# Redesigning an antibody against a Faecalibacterium protein

Our target was a predicted transcriptional regulator from Faecalibacterium. Its site centred on a helix with exposed polar and hydrophobic side chains, followed by a loop rich in charges.

The target: MIATTRCKGGREQVREYLIEAREKAGLTQQDVANRIGISRQYYQMVETGERQKRMDLSLAGGLSVVLNIPIAEIVQRESAAQESERQEGGAHDAET

The starting antibody Fv: VH: EVQLVESGGGLVKPGGSLKLSCTASGFTFSSYAMSWVRQTPEKRLEWVAFIGRRGKLKYYPDTVKGRFTISRDNAENTLYLQMSSLKSEDTAIYYCARVDDDSMDYWGLGTTLTVSS VL: DIQMTQSPSSLSASLGGRVTITCKASQDIRNILAWYQHKPGKGPRLLIHYASTLAPGIPSRFSGSGSGRDYSFSISNLEPEDVATYYCLQALDDPSFGAGTKLELK

Backbone model:
Amino acid sequence: MIATTRCKGGREQVREYLIEAREKAGLTQQDVANRIGISRQYYQMVETGERQKRMDLSLAGGLSVVLNIPIAEIVQRESAAQESERQEGGAHDAET
Amino acid sequence: EVQLVESGGGLVKPGGSLKLSCTASGFTFSSYAMSWVRQTPEKRLEWVAFIGRRGKLKYYPDTVKGRFTISRDNAENTLYLQMSSLKSEDTAIYYCARVDDDSMDYWGLGTTLTVSS
Amino acid sequence: DIQMTQSPSSLSASLGGRVTITCKASQDIRNILAWYQHKPGKGPRLLIHYASTLAPGIPSRFSGSGSGRDYSFSISNLEPEDVATYYCLQALDDPSFGAGTKLELK
Repeated sequence: MIATTRCKGGREQVREYLIEAREKAGLTQQDVANRIGISRQYYQMVETGERQKRMDLSLAGGLSVVLNIPIAEIVQRESAAQESERQEGGAHDAET
Repeated sequence: EVQLVESGGGLVKPGGSLKLSCTASGFTFSSYAMSWVRQTPEKRLEWVAFIGRRGKLKYYPDTVKGRFTISRDNAENTLYLQMSSLKSEDTAIYYCARVDDDSMDYWGLGTTLTVSS
Repeated sequence: DIQMTQSPSSLSASLGGRVTITCKASQDIRNILAWYQHKPGKGPRLLIHYASTLAPGIPSRFSGSGSGRDYSFSISNLEPEDVATYYCLQALDDPSFGAGTKLELK
């Protein structure tokens, strides 16, 4: 369990907390996308971390409402992900 | 430095198949989504495929869906585009591009596919 | 599908001058718009992303603005190396490009 939650590649991993909240709410990706006002494909990429690498406040607020996640939790998880990404960038091997 | 090098282009008859490759260096390949974009003889740019970092999430426009397959080998830092049922309108220069959120920030030099009788 | 209407299709301008290229989207694209420079024999080069943010290493004489459906891109103090074709790209949904603007010097 713990090893799988750390996934490969550090911060640029799936936003599991969004997926879990959506499934707990009984919503499809299309349902969330409709309520936020984006395409299902875009929202799917937000969940996988391919989009919104720095989540904007408007999206965070919308997700808080739609998925019933306290905004403080979204801020905490996204801030932790930002710190992980910064640390991995600084520890990147080879002068690239 | 980020480098993307496409290869595998050539001349193919209509209905044929061809596989393109793109070798990446100078960055952590597995940390980035990738795309293929083509430039037609009319100088239009057309997106043709997207693949997520893990190789699971894949998207295509309707014009190539069912004929083109994007894939990646993160251990070999290589992106692929398998093309089949090729048509003359697939004639283009094919670029691989690194996706960084909402933009494609680095592109290769391209490889040319010509589909002709 | 989001259509991008780019104008003009070609421009001719003098060294040191200023040009402006526009892109209009068929729907609101929420500033998820990039501008690219493309020269023959090279890959496209990212100039601007998120409508107005300069990509790393891009000179400030390149600029972008706009919101909603209407976006503009400008080059000031034109230099010989600016001869190229320029494209806008929306990436709110499946990416789509404008038709391009070929820039030439007089």

Every structure and effect here was predicted, and nothing was measured. Residues were numbered sequentially along each chain, and each variant was compared with the best design so far, the parent sequence.

## Heavy-chain G52A+L57M+D101L

Heavy-chain G52A+L57M+D101L was predicted to weaken binding greatly. In CDR-H2, G52 had grazed target E50, and L57 had rested against target Q44 and T48. In CDR-H3, D101 had hydrogen-bonded to the target backbone at Q52 and K53, which a leucine side chain cannot do. The variant could not be placed reliably, so the cause stayed open.

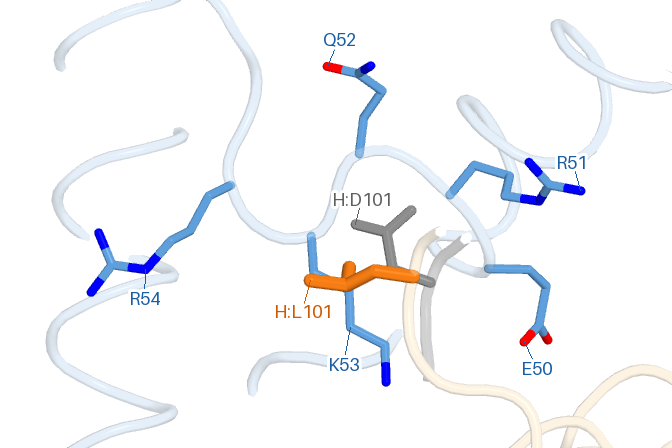
Heavy-chain D101L overlaid on the parent pose near target R51, Q52 and K53, with the old side chain gray, the new orange and the target blue. Throughout, dashed lines are the polar contacts of just the one model drawn; the text follows the consensus of the predictions, so the two can differ.

## Heavy-chain Y59R + light-chain R30W

The heavy-chain Y59R + light-chain R30W change seemed to hurt predicted binding badly, leaving no dependable pose. The CDR-H2 tyrosine had lain against target Q41 and M45 and hydrogen-bonded to Q44, a fit arginine probably could not copy. Light-chain R30 had only brushed target I38.

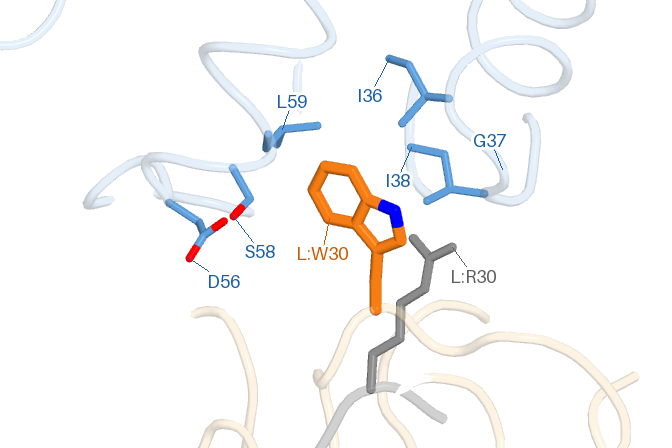
Light-chain R30W near target G37 and I38.

## Heavy-chain Y32Q+D102S + light-chain L92V

Against the parent sequence, heavy-chain Y32Q+D102S + light-chain L92V lost heavily on predicted affinity. Heavy-chain Y32 had made no lasting contact, but D102 had formed a salt bridge with target R51, and light-chain L92 had leaned on target Y42. With the new pose uncertain, no substitution could be singled out.

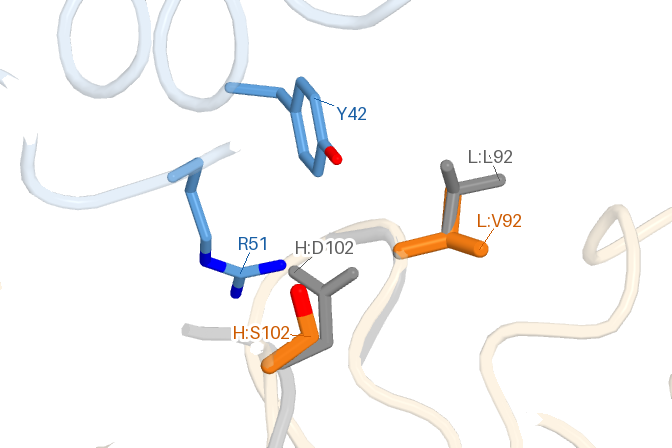
Heavy-chain D102S + light-chain L92V overlaid on the parent pose near target Y42 and R51.

## Heavy-chain Y59T+V99I

Heavy-chain Y59T+V99I sharply weakened modelled binding, and no clear pose emerged. V99 in CDR-H3 had not consistently touched the target, so suspicion fell on threonine, probably too short to replace tyrosine against the helix.

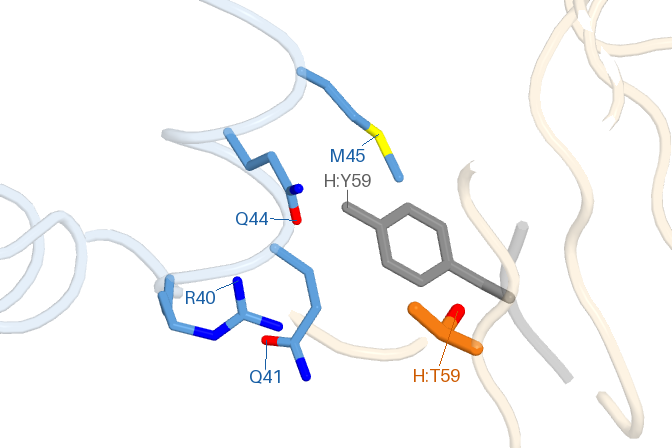
Heavy-chain Y59T near target Q41, Q44 and M45.

## Heavy-chain R53G+Y59I

The heavy-chain R53G+Y59I change appeared to damage predicted binding severely, leaving the complex unresolved. R53 in CDR-H2 had formed a salt bridge with target E50 and a hydrogen bond to the backbone of target T48. Glycine offered no side chain for either, while isoleucine lacked the tyrosine's ring and hydroxyl.

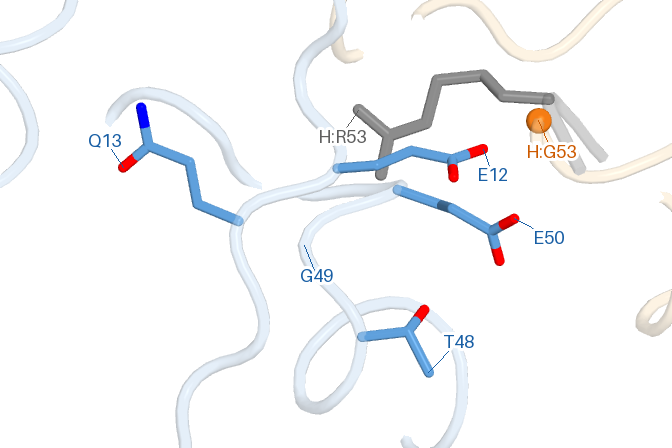
Heavy-chain R53G near target E12, T48 and E50.

## Heavy-chain L57F+Y59E

Heavy-chain L57F+Y59E fell far behind the parent sequence on computed affinity and had no trustworthy pose. Both positions had covered uncharged residues of the target helix, where phenylalanine may have fitted poorly and glutamate would have been costly to bury.

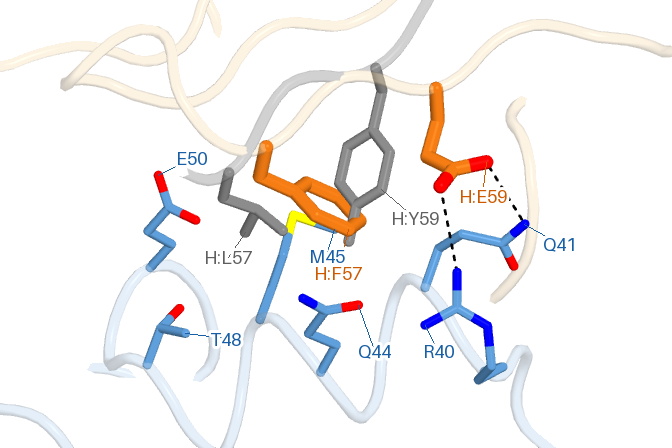
Heavy-chain L57F+Y59E near target Q41, Q44, M45 and T48.

## Heavy-chain L57S+D100W + light-chain A91H

Heavy-chain L57S+D100W + light-chain A91H greatly weakened predicted binding. Serine shortened a side chain that had met the helix, and tryptophan removed the charge paired with target K53. Histidine added bulk where the light-chain backbone had bonded to target R51. Any of these might explain why no firm pose emerged.

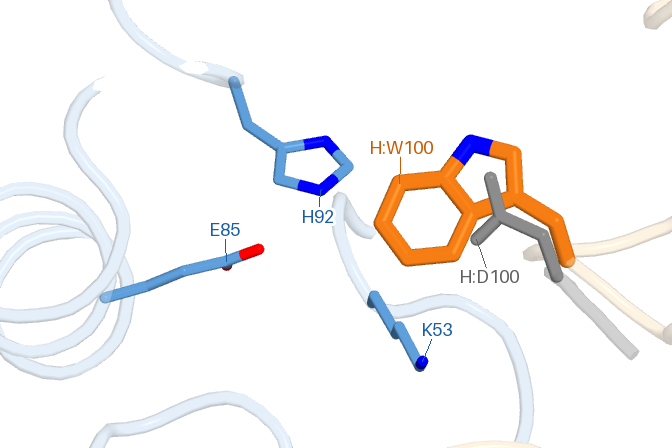
Heavy-chain D100W near target K53, E85 and H92.

## Heavy-chain R53N + light-chain D94P

The heavy-chain R53N + light-chain D94P change looked very harmful in the prediction, and the placement became unreliable. Asparagine lacked the reach and charge that arginine had offered target E50. Light-chain D94 had only skimmed target Q41, though proline could have distorted CDR-L3.

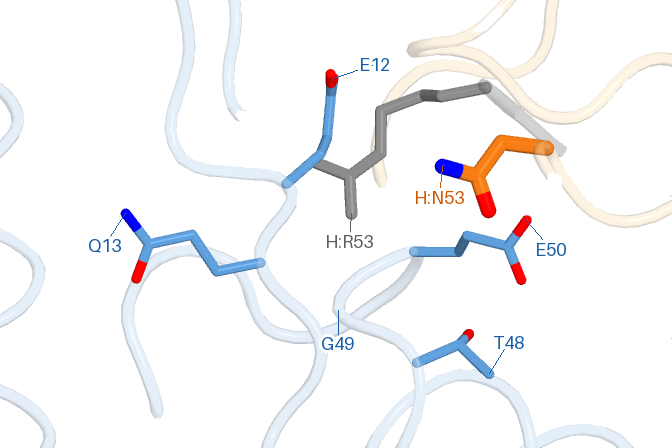
Heavy-chain R53N near target T48, G49 and E50.

## Heavy-chain T28S+L57N+Y59E

Against the parent sequence, heavy-chain T28S+L57N+Y59E lost badly on modelled affinity, with no convincing pose. T28 in CDR-H1 had lacked a stable partner, so the likelier problem was making the helix-facing leucine and tyrosine positions strongly polar.

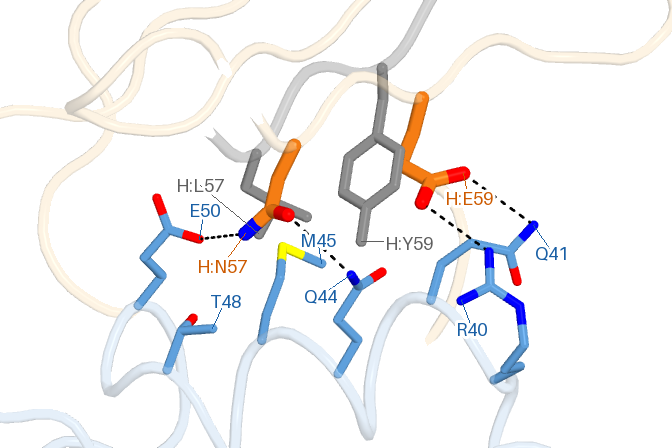
Heavy-chain L57N+Y59E near target Q41, Q44, M45 and T48.

## Heavy-chain S30R + light-chain L92E

Heavy-chain S30R + light-chain L92E strengthened predicted binding. In CDR-H1, arginine reached target H92, where serine had held nothing steadily. In CDR-L3, glutamate traded leucine's contact with target Y42 for hydrogen bonds with target S39, suggesting that this spot suited a polar partner.

The pose also shifted: heavy-chain T28 gained a hydrogen bond to target D93, and heavy-chain D101 let go of target K53. Neither substitution could take sole credit, and both entered the parent sequence.

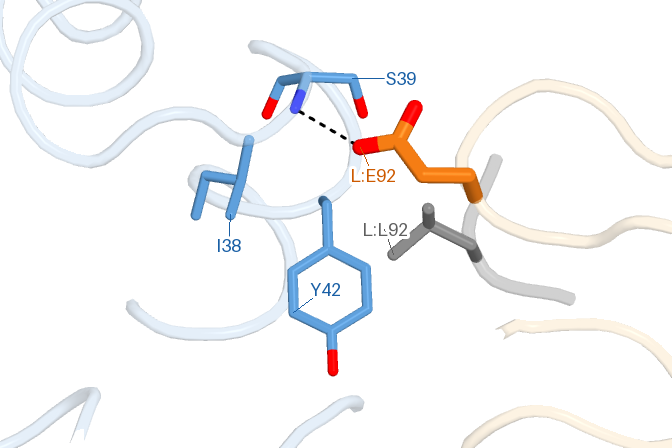
Light-chain L92E near target I38, S39 and Y42.

## Heavy-chain A33S+R53Q+D100N

The heavy-chain A33S+R53Q+D100N change seemed to hurt computed binding severely, and the pose became uncertain. A33 and D100 had made only glancing contacts in this parent. R53, however, had formed salt bridges with target E50 and E85, which neutral glutamine could not keep.

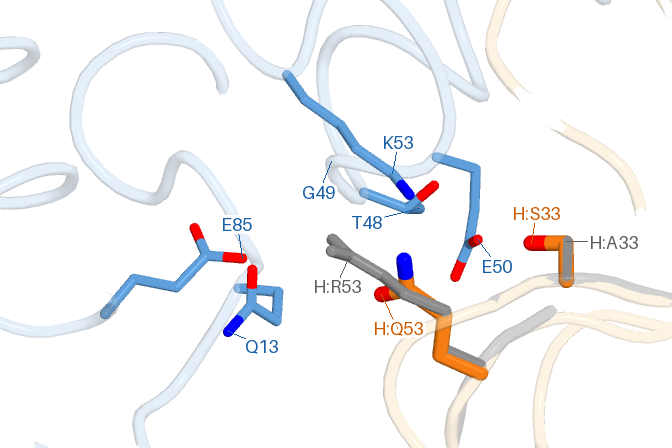
Heavy-chain A33S+R53Q overlaid on the parent pose near target Q13, E50 and E85.

## Heavy-chain R53Q+D100N

Heavy-chain R53Q+D100N trailed far behind the parent sequence on predicted affinity, again without a reliable pose. The previous failure therefore had not required A33S. Losing the arginine looked the likelier cause, although this pair could not establish that.

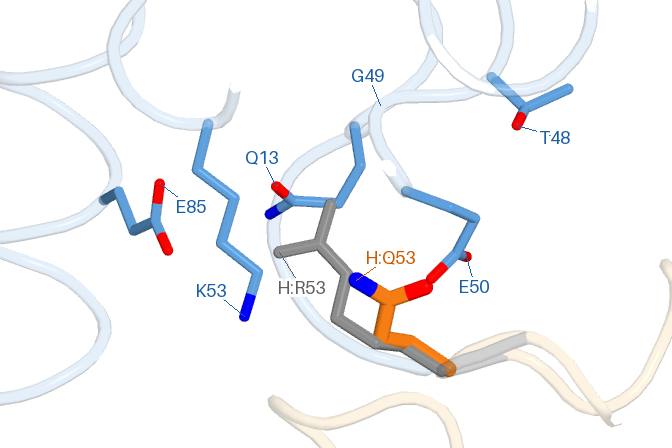
Heavy-chain R53Q overlaid on the parent pose near target Q13, E50 and E85.

## Heavy-chain L57E + light-chain R30K

Heavy-chain L57E + light-chain R30K was predicted to weaken binding drastically, and the antibody found no clear placement. The leucine had lain against target Q44, and the arginine against target I38. Lysine preserved the charge, so putting an acid in place of a hydrophobic contact seemed more suspect.

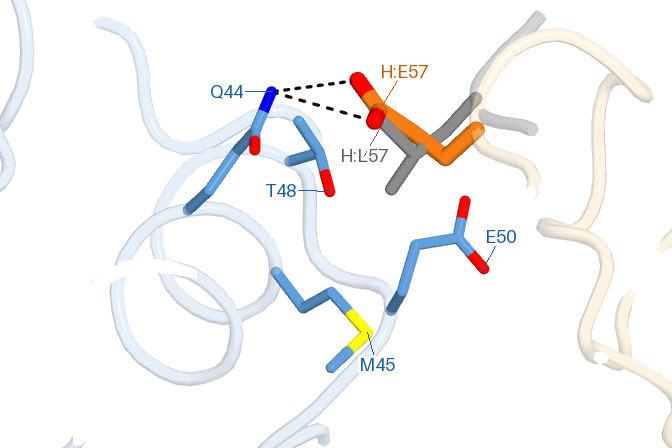
Heavy-chain L57E near target Q44, M45 and T48.

## Light-chain D94N+P95D

The light-chain D94N+P95D change seemed to help predicted binding. In CDR-L3, N94 kept the aspartate's hydrogen bonding to target Q41 and also engaged it through the backbone. D95 lightly touched target R51, where proline had made no regular contact. Removing proline may have let the loop settle, but the effects were not separated.

Elsewhere, heavy-chain D101 regained its bond to the backbone of target K53, while heavy-chain T28 lost its bond to target D93. Both substitutions were carried forward.

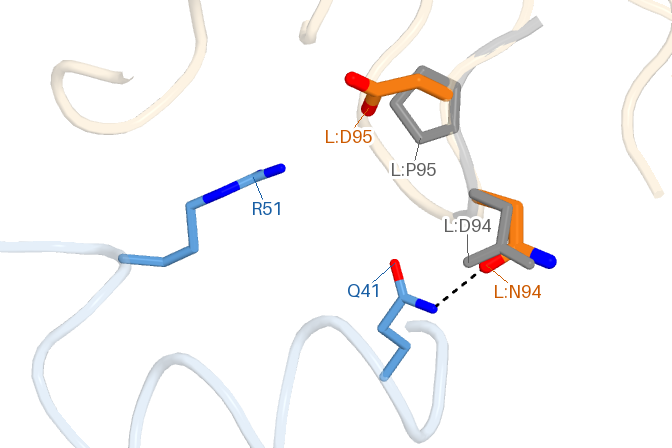
Light-chain D94N+P95D near target Q41 and R51.

## Heavy-chain S31T+D102G

Against the parent sequence, heavy-chain S31T+D102G roughly tied on predicted affinity and was not kept. Before and after, these positions only grazed target K53 and R51 respectively, which may explain the tolerance. Threonine also brushed target E88. Heavy-chain D101 lost hydrogen bonds to target R51 and K53, and the contacts did not explain why that cost so little.

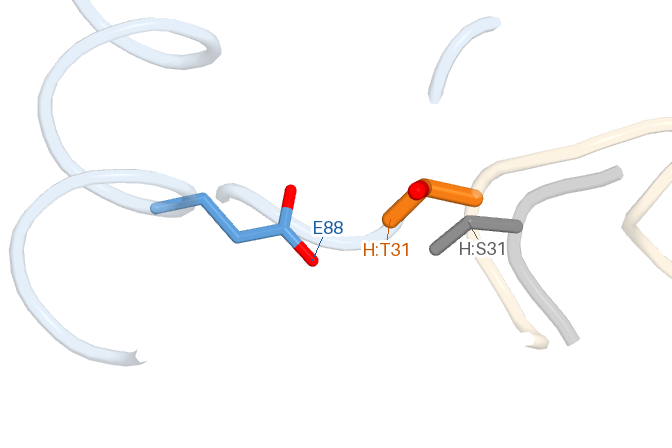
Heavy-chain S31T near target E88.

## Heavy-chain D100N + light-chain Y50R+D93N

Heavy-chain D100N + light-chain Y50R+D93N strengthened modelled binding and became the parent sequence. In CDR-L2, arginine formed a salt bridge with target D56, where tyrosine had lacked a steady partner. Light-chain N93 stayed against target S39, while heavy-chain N100 gave up this parent's salt bridge with target K53. Heavy-chain D102 also paired with target R51, and light-chain E92 added hydrogen bonding to target S39.

The new charge pairs plausibly outweighed the lost one, though no substitution was isolated. Tolerance of D100N here also pointed to heavy-chain R53Q as the earlier problem.

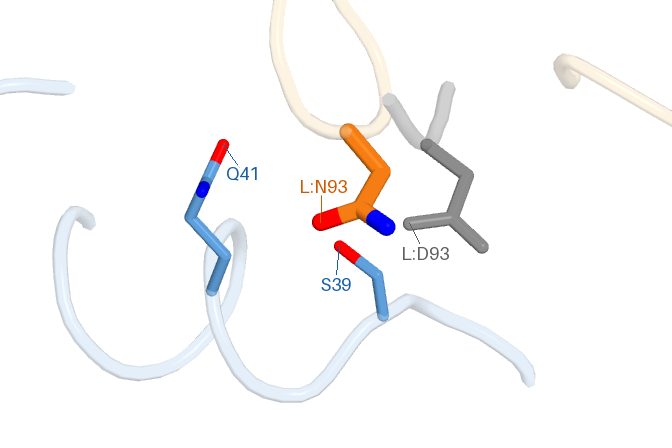
Light-chain D93N near target S39 and Q41.

## Heavy-chain Y59R + light-chain H49F

The heavy-chain Y59R + light-chain H49F change seemed to hurt predicted binding and was dropped. Arginine still touched target Q41, but lost the tyrosine's contacts with target Q44 and M45 and sat near target R40, probably repelling it. Light-chain N94 also lost its bonds to target Q41. The framework position, light-chain 49, made no sustained contact either way.

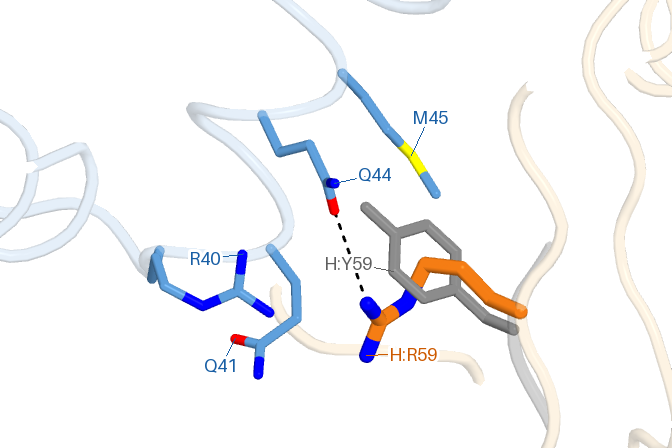
Heavy-chain Y59R near target R40, Q41, Q44 and M45.

## Heavy-chain S30R+D100N + light-chain Y50R+L92E+D93N+D94N+P95D

The best design overall: VH: EVQLVESGGGLVKPGGSLKLSCTASGFTFRSYAMSWVRQTPEKRLEWVAFIGRRGKLKYYPDTVKGRFTISRDNAENTLYLQMSSLKSEDTAIYYCARVNDDSMDYWGLGTTLTVSS VL: DIQMTQSPSSLSASLGGRVTITCKASQDIRNILAWYQHKPGKGPRLLIHRASTLAPGIPSRFSGSGSGRDYSFSISNLEPEDVATYYCLQAENNDSFGAGTKLELK

With these substitutions, it was predicted to bind far better than the starting antibody, and its interface was modelled with confidence.

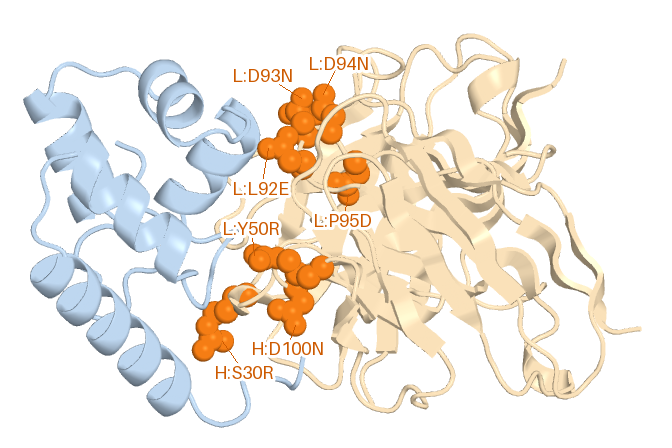
The final complex, with the target pale blue, the binder pale orange and the side chains changed from the start as orange spheres.

So what did this target want? On the heavy chain, the predictions favored an arginine at 53 facing target E50 and E85, with hydrophobic or aromatic F50, L57 and Y59 covering the helix around target M45. They also favored heavy-chain D101 accepting hydrogen bonds from the target loop's backbone, whereas the acids at heavy-chain 100 and 102 were replaceable in some combinations.

On the light chain, they favored hydrogen-bonding side chains at 92 and 94, facing target S39 and Q41, and a positive charge at 50, opposite target D56.

The substitutions to avoid were those at heavy-chain R53, L57 and Y59. Each was tested alongside other changes, but every variant that replaced one of these residues was predicted to bind worse.